# Mutating a nanobody against RsfS

The target is the ribosomal silencing factor RsfS from Bacteroidia.

Target sequence: MAIKEKKSETKKLLSKVVSSIQDKKGKDIISIDLSKIDNSITNYFVICSASSTTQADAIYDEIMEKVHVDLNIKPFHREGYENSEWILIDYFDLVVHIFLEDVRNFYKLEDLWADGIIKRYQNVD

Starting nanobody, numbered sequentially along the chain: QVQLVESGGGLVQAGGSLRLSCAASGSDPNGEFYGWYRQAPGKQRELVAAIMHNYSGIYADSVKGRFTLSRDNAKNTVYLQMNSLKPEDTAVYYCNVLKFRVYWGQGTQVTVSS

Backbone model:
């Protein structure tokens, strides 16, 4: 019971995060389902690209606003928001990474989690 | 401001072990995300291992089972235990942390002889 309810809430969070990124024209959106691999508390990563720090900030703000307003969820931690080249939002069950495109290509974080179940989301123009 | 200093590199025979340290200092130096990267001559820098708040650690396939991350919050230090070292592990190893921005250390050389 509790496990099914937690998965449903995490999937609502995932859906809201992805739609918020799409609303601000974030690109190359993926999610990585980690729930089968490491038994960690964190079940999902969401990774996206921004073309500028202004857009990265806009994506960050939209996620924070929509997740708070629609789901009444606040992040556990946030990092990288000072210069917005790589922003991390930690919702405990799900962690969001917002990268400038060049910065994403440099760090290649998704390569480490390639054993997770990756889902790719459509870019919205 | 955060400063990172790597240490523990050196010359070791294949099959040997080294423990790298990444000591963080400055205002509130512990971050959510620490990473270890390495760069061999003529190659691109690659992510080797990373540790996050709610996650014990993740590793590149090339080092899984041989390398182990840990952190000591009292010392503001992240460790990379490297066992069963191979010549292919020869590189400069860098740590980073994501705080207000990304901070990098200066790197430490690891050389594995056959």
């Amino acid at each position: 019971m509790a496990i099914k309810e937690k998965k449903s809430e995490t999937k609502k969070l995932l859906s809201k995060v992805v739609s918020s990124i799409q609303d601000k024209k974030g690109k190359d959106i993926i999610s990585i389902d980690l729930s089968k691999i490491d038994n960690s508390i964190t079940n999902y990563f969401v990774i996206c690209s921004a073309s500028s720090t202004t857009q990265a900030d806009a994506i960050y703000d939209e996620i924070m606003e929509k997740v708070h307003v629609d789901l009444n969820i606040k992040p556990f931690h946030r990092e990288g928001y000072e210069n917005s080249e790589w922003i991390l939002i930690d919702y405990f069950d799900l962690v969001v990474h917002i990268f400038l495109e060049d910065v994403r290509n440099f760090y290649k974080l998704e390569d480490l989690w390639a054993d997770g179940i990756i889902k790719r989301y459509q870019n919205v123009d | 401001q955060v400063q990172l200093v790597e240490s523990g590199g050196g010359l070791v025979q294949a099959g040997g072990s080294l423990r790298l340290s990444c000591a963080a200092s400055g205002s509130d130096p512990n971050g959510e995300f620490y990473g270890w990267y390495r760069q061999a001559p003529g190659k691109q820098r690659e992510l080797v291992a990373a540790i996050m708040h709610n996650y014990s650690g993740i590793y590149a396939d090339s080092v899984k089972g041989r390398f182990t991350l840990s952190r000591d919050n009292a010392k503001n230090t992240v460790y990379l235990q490297m066992n069963s070292l191979k010549p292919e592990d020869t590189a400069v190893y860098y740590c980073n942390v994501l705080k207000f921005r990304v901070y990098w250390g200066q790197g430490t050389q690891v050389t594995v002889s056959s």

Every structure here, and every gain, loss or tie in binding, is a computational estimate rather than a measurement.

## I58G

Q: Is binding predicted to be tighter or looser after I58G?

A: Tighter. In CDR2, I58 rests against the target's L112 and W113, which glycine only grazes. Elsewhere, the binder's F33 gains contact with target L88 and H97, and its M52 with target D90, while its E32 leaves target E79 and L88. Removing the branched side chain may let the nanobody settle differently. This candidate becomes the parent, the design on which further mutations are made.

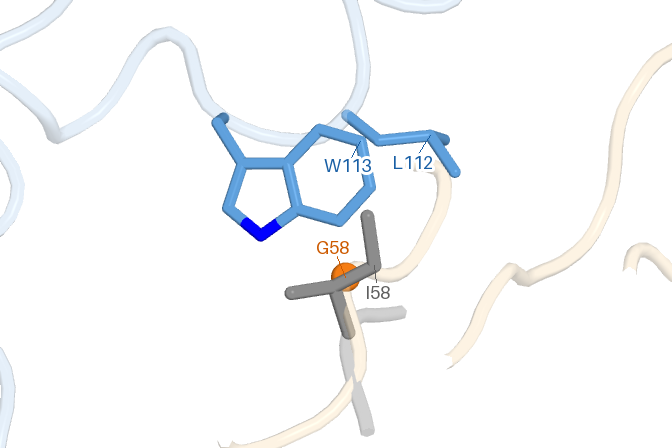
I58G beside target L112 and W113, with the old side chain in gray, the new residue in orange and target residues in blue. Only one of the repeated predictions is pictured each time, with dashes for its possible hydrogen bonds; a bond that most other predictions lack is treated as absent in the text.

## E32I

Q: How does the E32I candidate fare against the target in the model, compared with the parent?

A: About equally. E32, in CDR1, lies against the target's H77 and D90, close to the negative charge of the latter. Isoleucine removes that pairing of like charges and touches H77 and E79 instead. The lack of benefit suggests that the repulsion costs little here. The parent is unchanged.

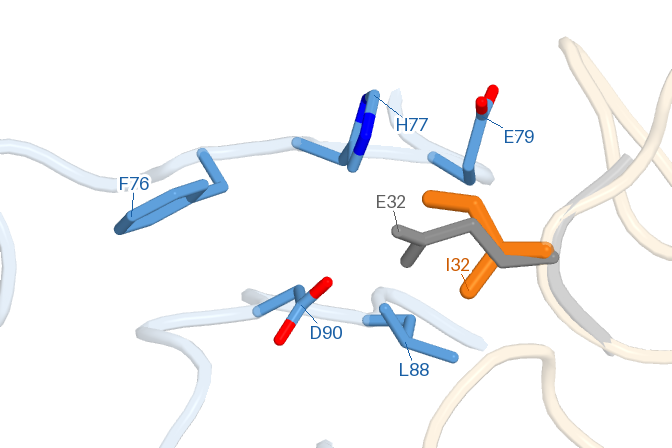
E32I with target H77, E79, L88 and D90.

## L98F and F100W

Q: Are L98F and F100W, taken together, predicted to harm or help the complex?

A: They are predicted to harm it. Both sit in CDR3. F98 keeps leucine's contacts with target E79, W86 and L88 and adds G80. F100 lies against target Y81 and E82 and shares a backbone hydrogen bond with E82, whereas W100 loses these and only skims nearby residues. The binder's F33 also loses target L88, H97 and W113. The larger rings may fit poorly, though neither can be blamed individually. Both are dropped.

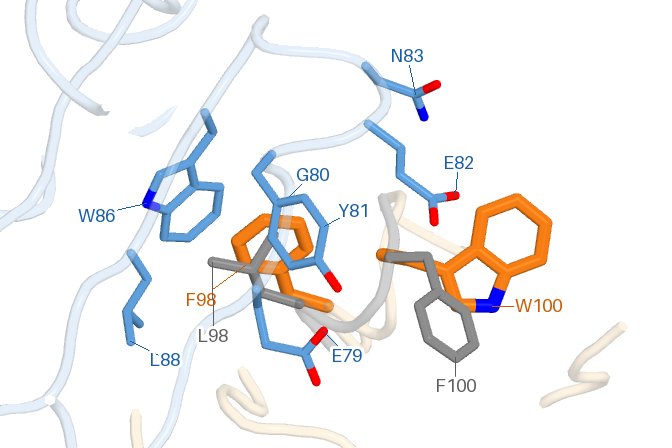
L98F and F100W with target E79, Y81, E82, W86 and L88.

## F33L, N54G, N96Q and K99E

Q: Will F33L, N54G, N96Q and K99E let the binder engage the target more strongly?

A: No, the prediction is about as strongly. In CDR1, L33 retains target W86, L88 and L109 but gives up phenylalanine's reach to H97 and W113. In CDR2, N54G weakens a contact with target I41. Position 96, in CDR3, is marginal with either side chain. K99E loses a salt bridge to target E79 but keeps the backbone hydrogen bond with G80, which needs no particular side chain. The binder's E32 regains target E79 and L88, so gains and losses may cancel. The parent stays.

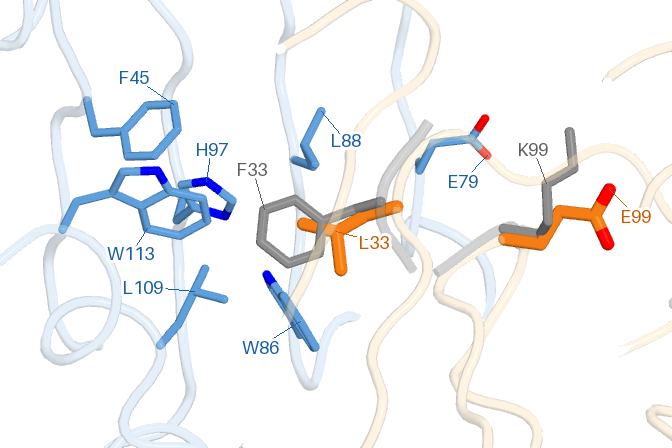
F33L and K99E with target E79, W86, L88, H97, L109 and W113.

## E32I, F33L, M52I and S56I

Q: Is predicted binding impaired by E32I, F33L, M52I and S56I?

A: Not at all; it's enhanced. I32 touches target H77 and D90 without glutamate's charge, and L33 again holds W86, L88 and L109. In CDR2, M52I keeps target F45 but gives up L88, D90 and V95. S56 hardly reaches the target, while I56 nestles against its T42, F45 and W113.

A nonpolar side chain against those aromatic rings is a plausible source of the gain, but no candidate tests S56I alone. All four mutations are carried forward.

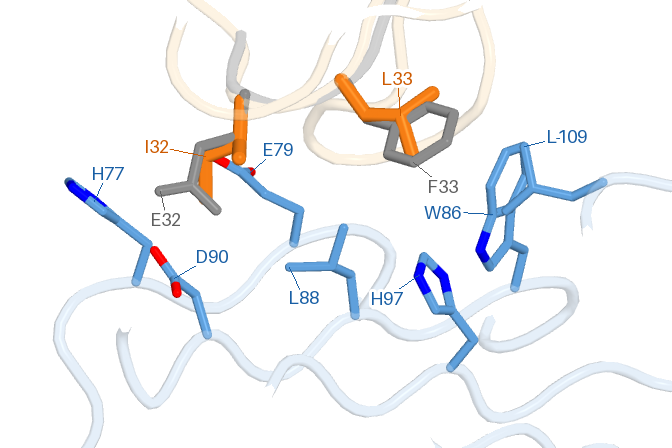
F33L and E32I with target H77, W86, L88, D90 and L109.

## R101G

Q: Does the model expect tighter or looser binding after R101G?

A: Much looser. R101, in CDR3, only brushes target G80, E82 and N83, and glycine stays faintly in touch with N83. Its direct contacts do not explain so large a drop. However, the binder's K99 loses its backbone hydrogen bond with target G80, and its Y55 and I56 lose target I41 and T42. Glycine may make the loop too flexible, or arginine's charge may suit this acidic region. R101 stays.

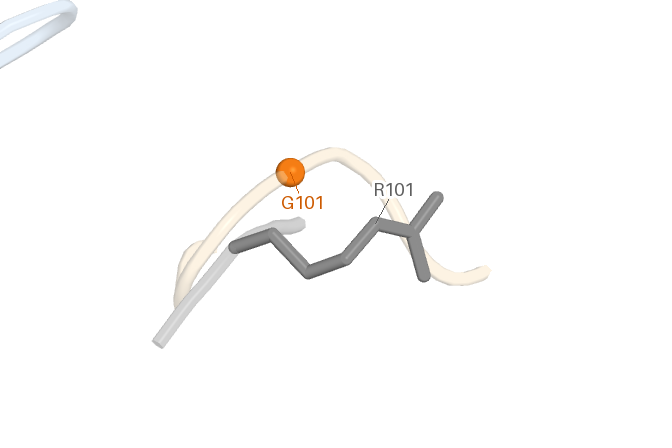
R101G, with the old binder laid onto the new pose and no target residue near enough to draw.

## Y59T, F100Y, R101E and V102T

Q: How does a candidate with Y59T, F100Y, R101E and V102T compare with the parent?

A: It is predicted to fare worse. Position 59, in CDR2, has little contact with target L112 either way. In CDR3, Y100 stays against target E82 but loses the backbone hydrogen bond, and E101 only grazes N83. T102 trades valine's nonpolar contact with target W86 and Y107 for a hydrogen bond to Y107. The binder's H53 gains target H77. Reversing the charge at 101 or making 102 polar could each be costly, but the effects cannot be separated. None is kept.

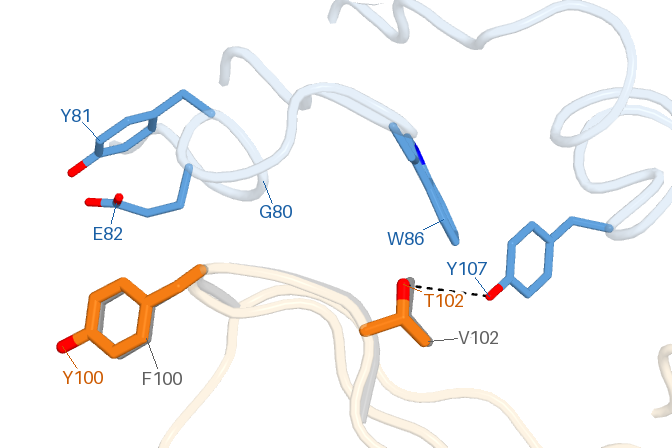
F100Y and V102T with target E82, W86 and Y107.

## F100D

Q: Is F100D harmful or helpful to the modelled complex?

A: Helpful. Aspartate keeps the contact with target E82, and the backbone hydrogen bond with E82 gives way to one with N83. An acid beside a glutamate might look unpromising, but this target loop is polar and may suit a short polar residue better than a ring. The result also shows that the E82 hydrogen bond is not indispensable. D100 joins the parent.

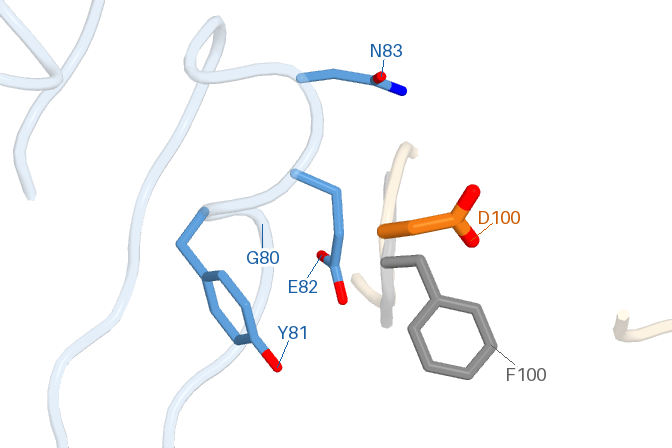
F100D beside target G80, Y81, E82 and N83.

## Y55R and G57T

Q: Will Y55R and G57T let the binder engage the target more strongly?

A: Yes, more strongly, according to the prediction. In CDR2, Y55 leans on target I41, whereas R55 forms a salt bridge with D90 and lies against F92. Arginine suits such a site, offering a long stem for the ring and a positive tip for the acid. G57 scarcely meets target W113, but T57 makes a backbone hydrogen bond to it.

The binder's H53 gains target H77, while its I52 loses W113 and its K99 loses the salt bridge to E79. Either mutation or both may account for the improvement, and both are kept.

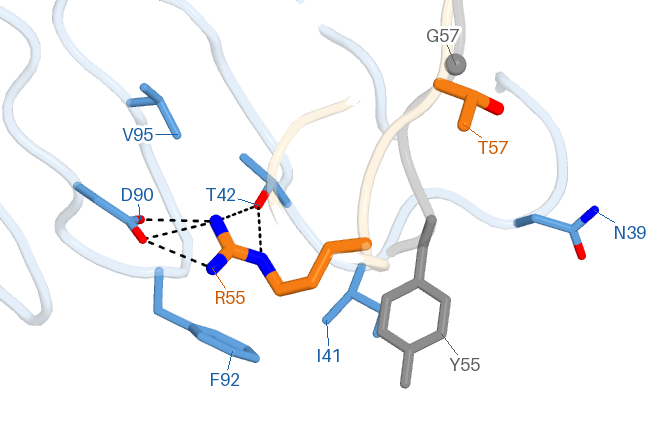
Y55R and G57T with target I41, T42, D90 and F92.

## V102A

Q: Is binding expected to be impaired by V102A?

A: Yes, impaired. V102 sits against the rings of target W86 and Y107. Alanine loses W86 and hardly reaches Y107, probably leaving a nonpolar space underfilled. The binder's K99 regains its salt bridge with target E79, but that evidently does not compensate. Valine stays.

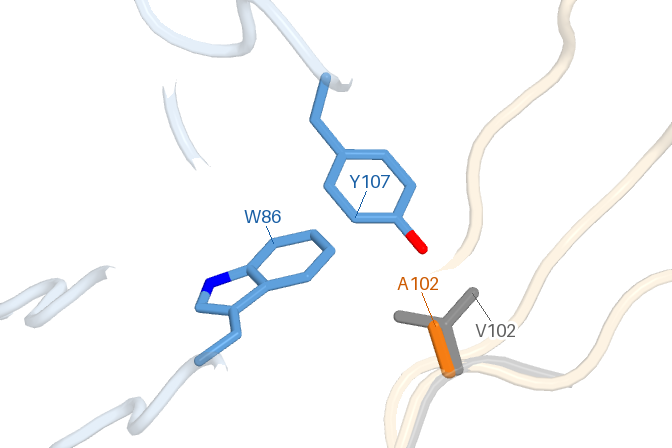
V102A beside target W86 and Y107.

## V102S

Q: Tighter or looser predicted binding after V102S?

A: Looser. Like threonine earlier, serine hydrogen-bonds to target Y107 but gives up the close fit against W86 and Y107. A hydroxyl can bond with water just as well, so the new bond probably repays little of the lost nonpolar contact. The parent keeps V102.

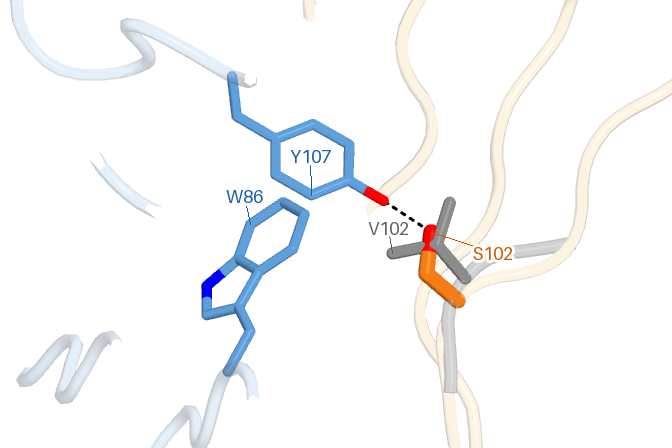
V102S beside target W86 and Y107.

## L98K

Q: How does L98K fare relative to the parent?

A: Worse, in the model. L98 covers target E79, W86 and L88. Lysine still touches W86 and hydrogen-bonds to its backbone, but leaves the other two and forms no salt bridge with E79. The binder's K99 loses its hydrogen bond with target G80, its D100 loses E82, and its H53 loses H77. A long, charged side chain seems to unsettle the fit of CDR3. L98 is retained.

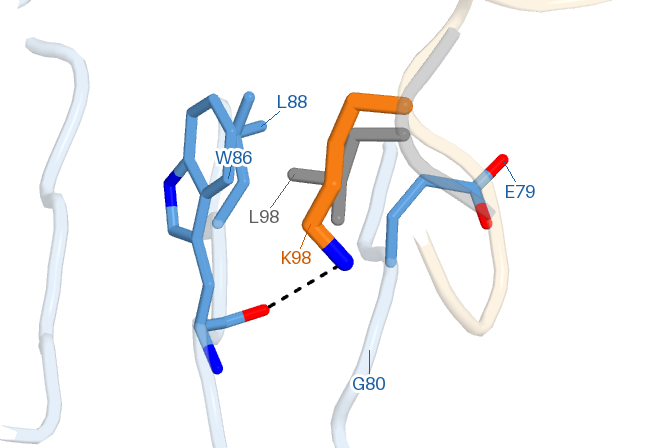
L98K with target E79, G80, W86 and L88.

## T57S

Q: Is T57S computed to harm or help the complex?

A: Neither; it is roughly neutral. Serine preserves the backbone hydrogen bond to target W113, which suggests that threonine's extra methyl group contributes little. The parent keeps T57.

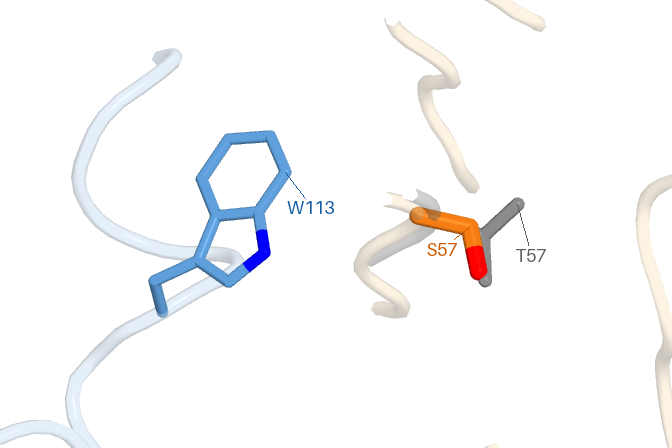
T57S beside target W113.

## H53A

Q: Will H53A let the binder engage the target more strongly?

A: Yes, that is the prediction. H53, in CDR2, presses against the target's H77, while alanine only lightly meets H77 and D90. No new interaction explains the gain. The histidine may crowd this spot, or be costly to strip of water. A53 is carried forward.

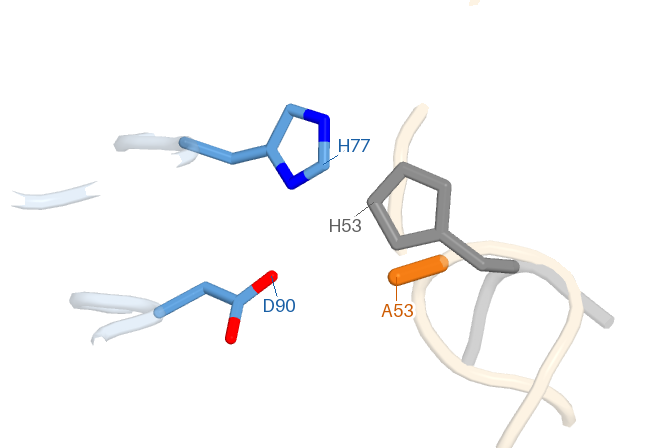
H53A beside target H77 and D90.

## R55Y, I56K, G58R and L98I

Q: Is predicted binding impaired by R55Y, I56K, G58R and L98I?

A: Yes, severely. The model cannot place this candidate reliably, so its contacts are unknown. In the parent, R55 forms a salt bridge with target D90 and hydrogen bonds with T42 and the F92 backbone, which tyrosine cannot fully reproduce. I56K puts a charge where isoleucine meets target F45 and W113. G58R restores bulk near target L112 and W113, and L98I reshapes the side chain against E79 and W86. Any of these could contribute, and all are discarded.

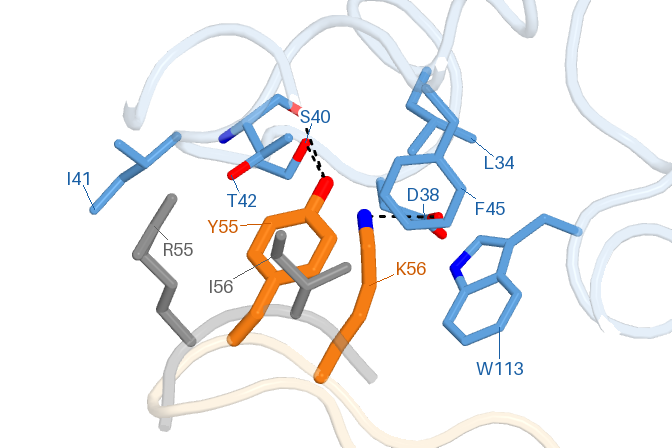
R55Y and I56K with target I41, T42, F45 and W113.

## V102F

Q: Is the computed binding tighter or looser after V102F?

A: Far looser. Phenylalanine touches target W86 and Y107 just as valine does, but the binder's L33 loses target L88 and its L98 loses E79. Its I52 gains W113 and its D61 moves away from the like charge of D115, without rescuing the result. The ring probably takes up too much room and shifts the nanobody. Together with the smaller and polar replacements, this points to a site sensitive to both size and polarity. V102 stays.

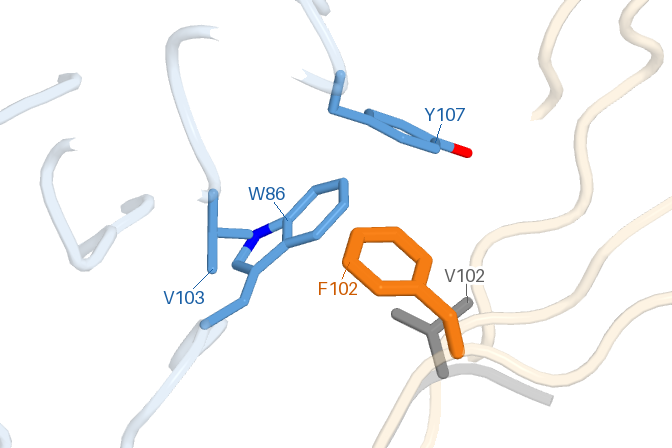
V102F beside target W86 and Y107.

## The resulting design

The best design overall carries E32I, F33L, M52I, H53A, Y55R, S56I, G57T, I58G and F100D. It is predicted to bind far better than the starting nanobody, with a confidently modelled interface.

Its sequence: QVQLVESGGGLVQAGGSLRLSCAASGSDPNGILYGWYRQAPGKQRELVAAIIANRITGYADSVKGRFTLSRDNAKNTVYLQMNSLKPEDTAVYYCNVLKDRVYWGQGTQVTVSS

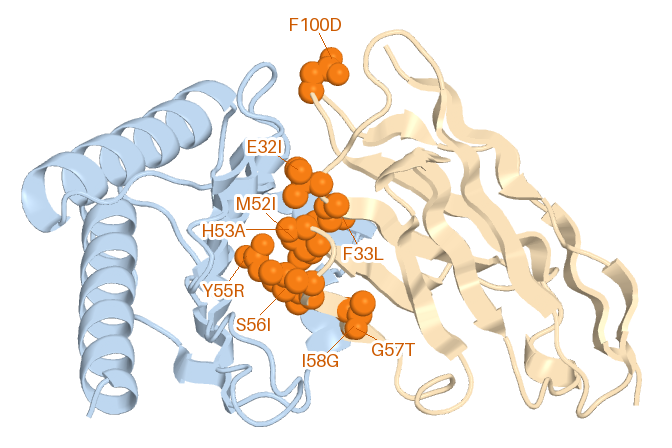
The final complex, with the target in pale blue, the binder in pale orange and side chains that differ from the start as orange spheres.

## What RsfS wants from a binder

The predictions favor medium-sized nonpolar side chains over the target's hydrophobic face. The binder's L33, L98 and V102 surround target W86, its I32 and L33 meet L88, and its I52 and I56 cover F45, with I56 also reaching W113. From the framework, Y37 and W104 contact target Y107, and L47 contacts L109 and L112.

Around this core, the favored design pairs binder R55 with target D90 and binder K64 with target D115. Backbone hydrogen bonds link binder positions 57, 99 and 100 to target W113, G80 and N83. Threonine or serine serves at 57, and aspartate is preferred to phenylalanine at 100. Small residues do better at 53 and 58, even though they make less contact.

The predictions argue against lysine at 98, glycine in place of R101, and shrinking, enlarging or adding a hydroxyl to V102. Larger rings at 98 and 100 together are also disfavored. Above all, they discourage giving up a well-fitted nonpolar contact for a new hydrogen bond.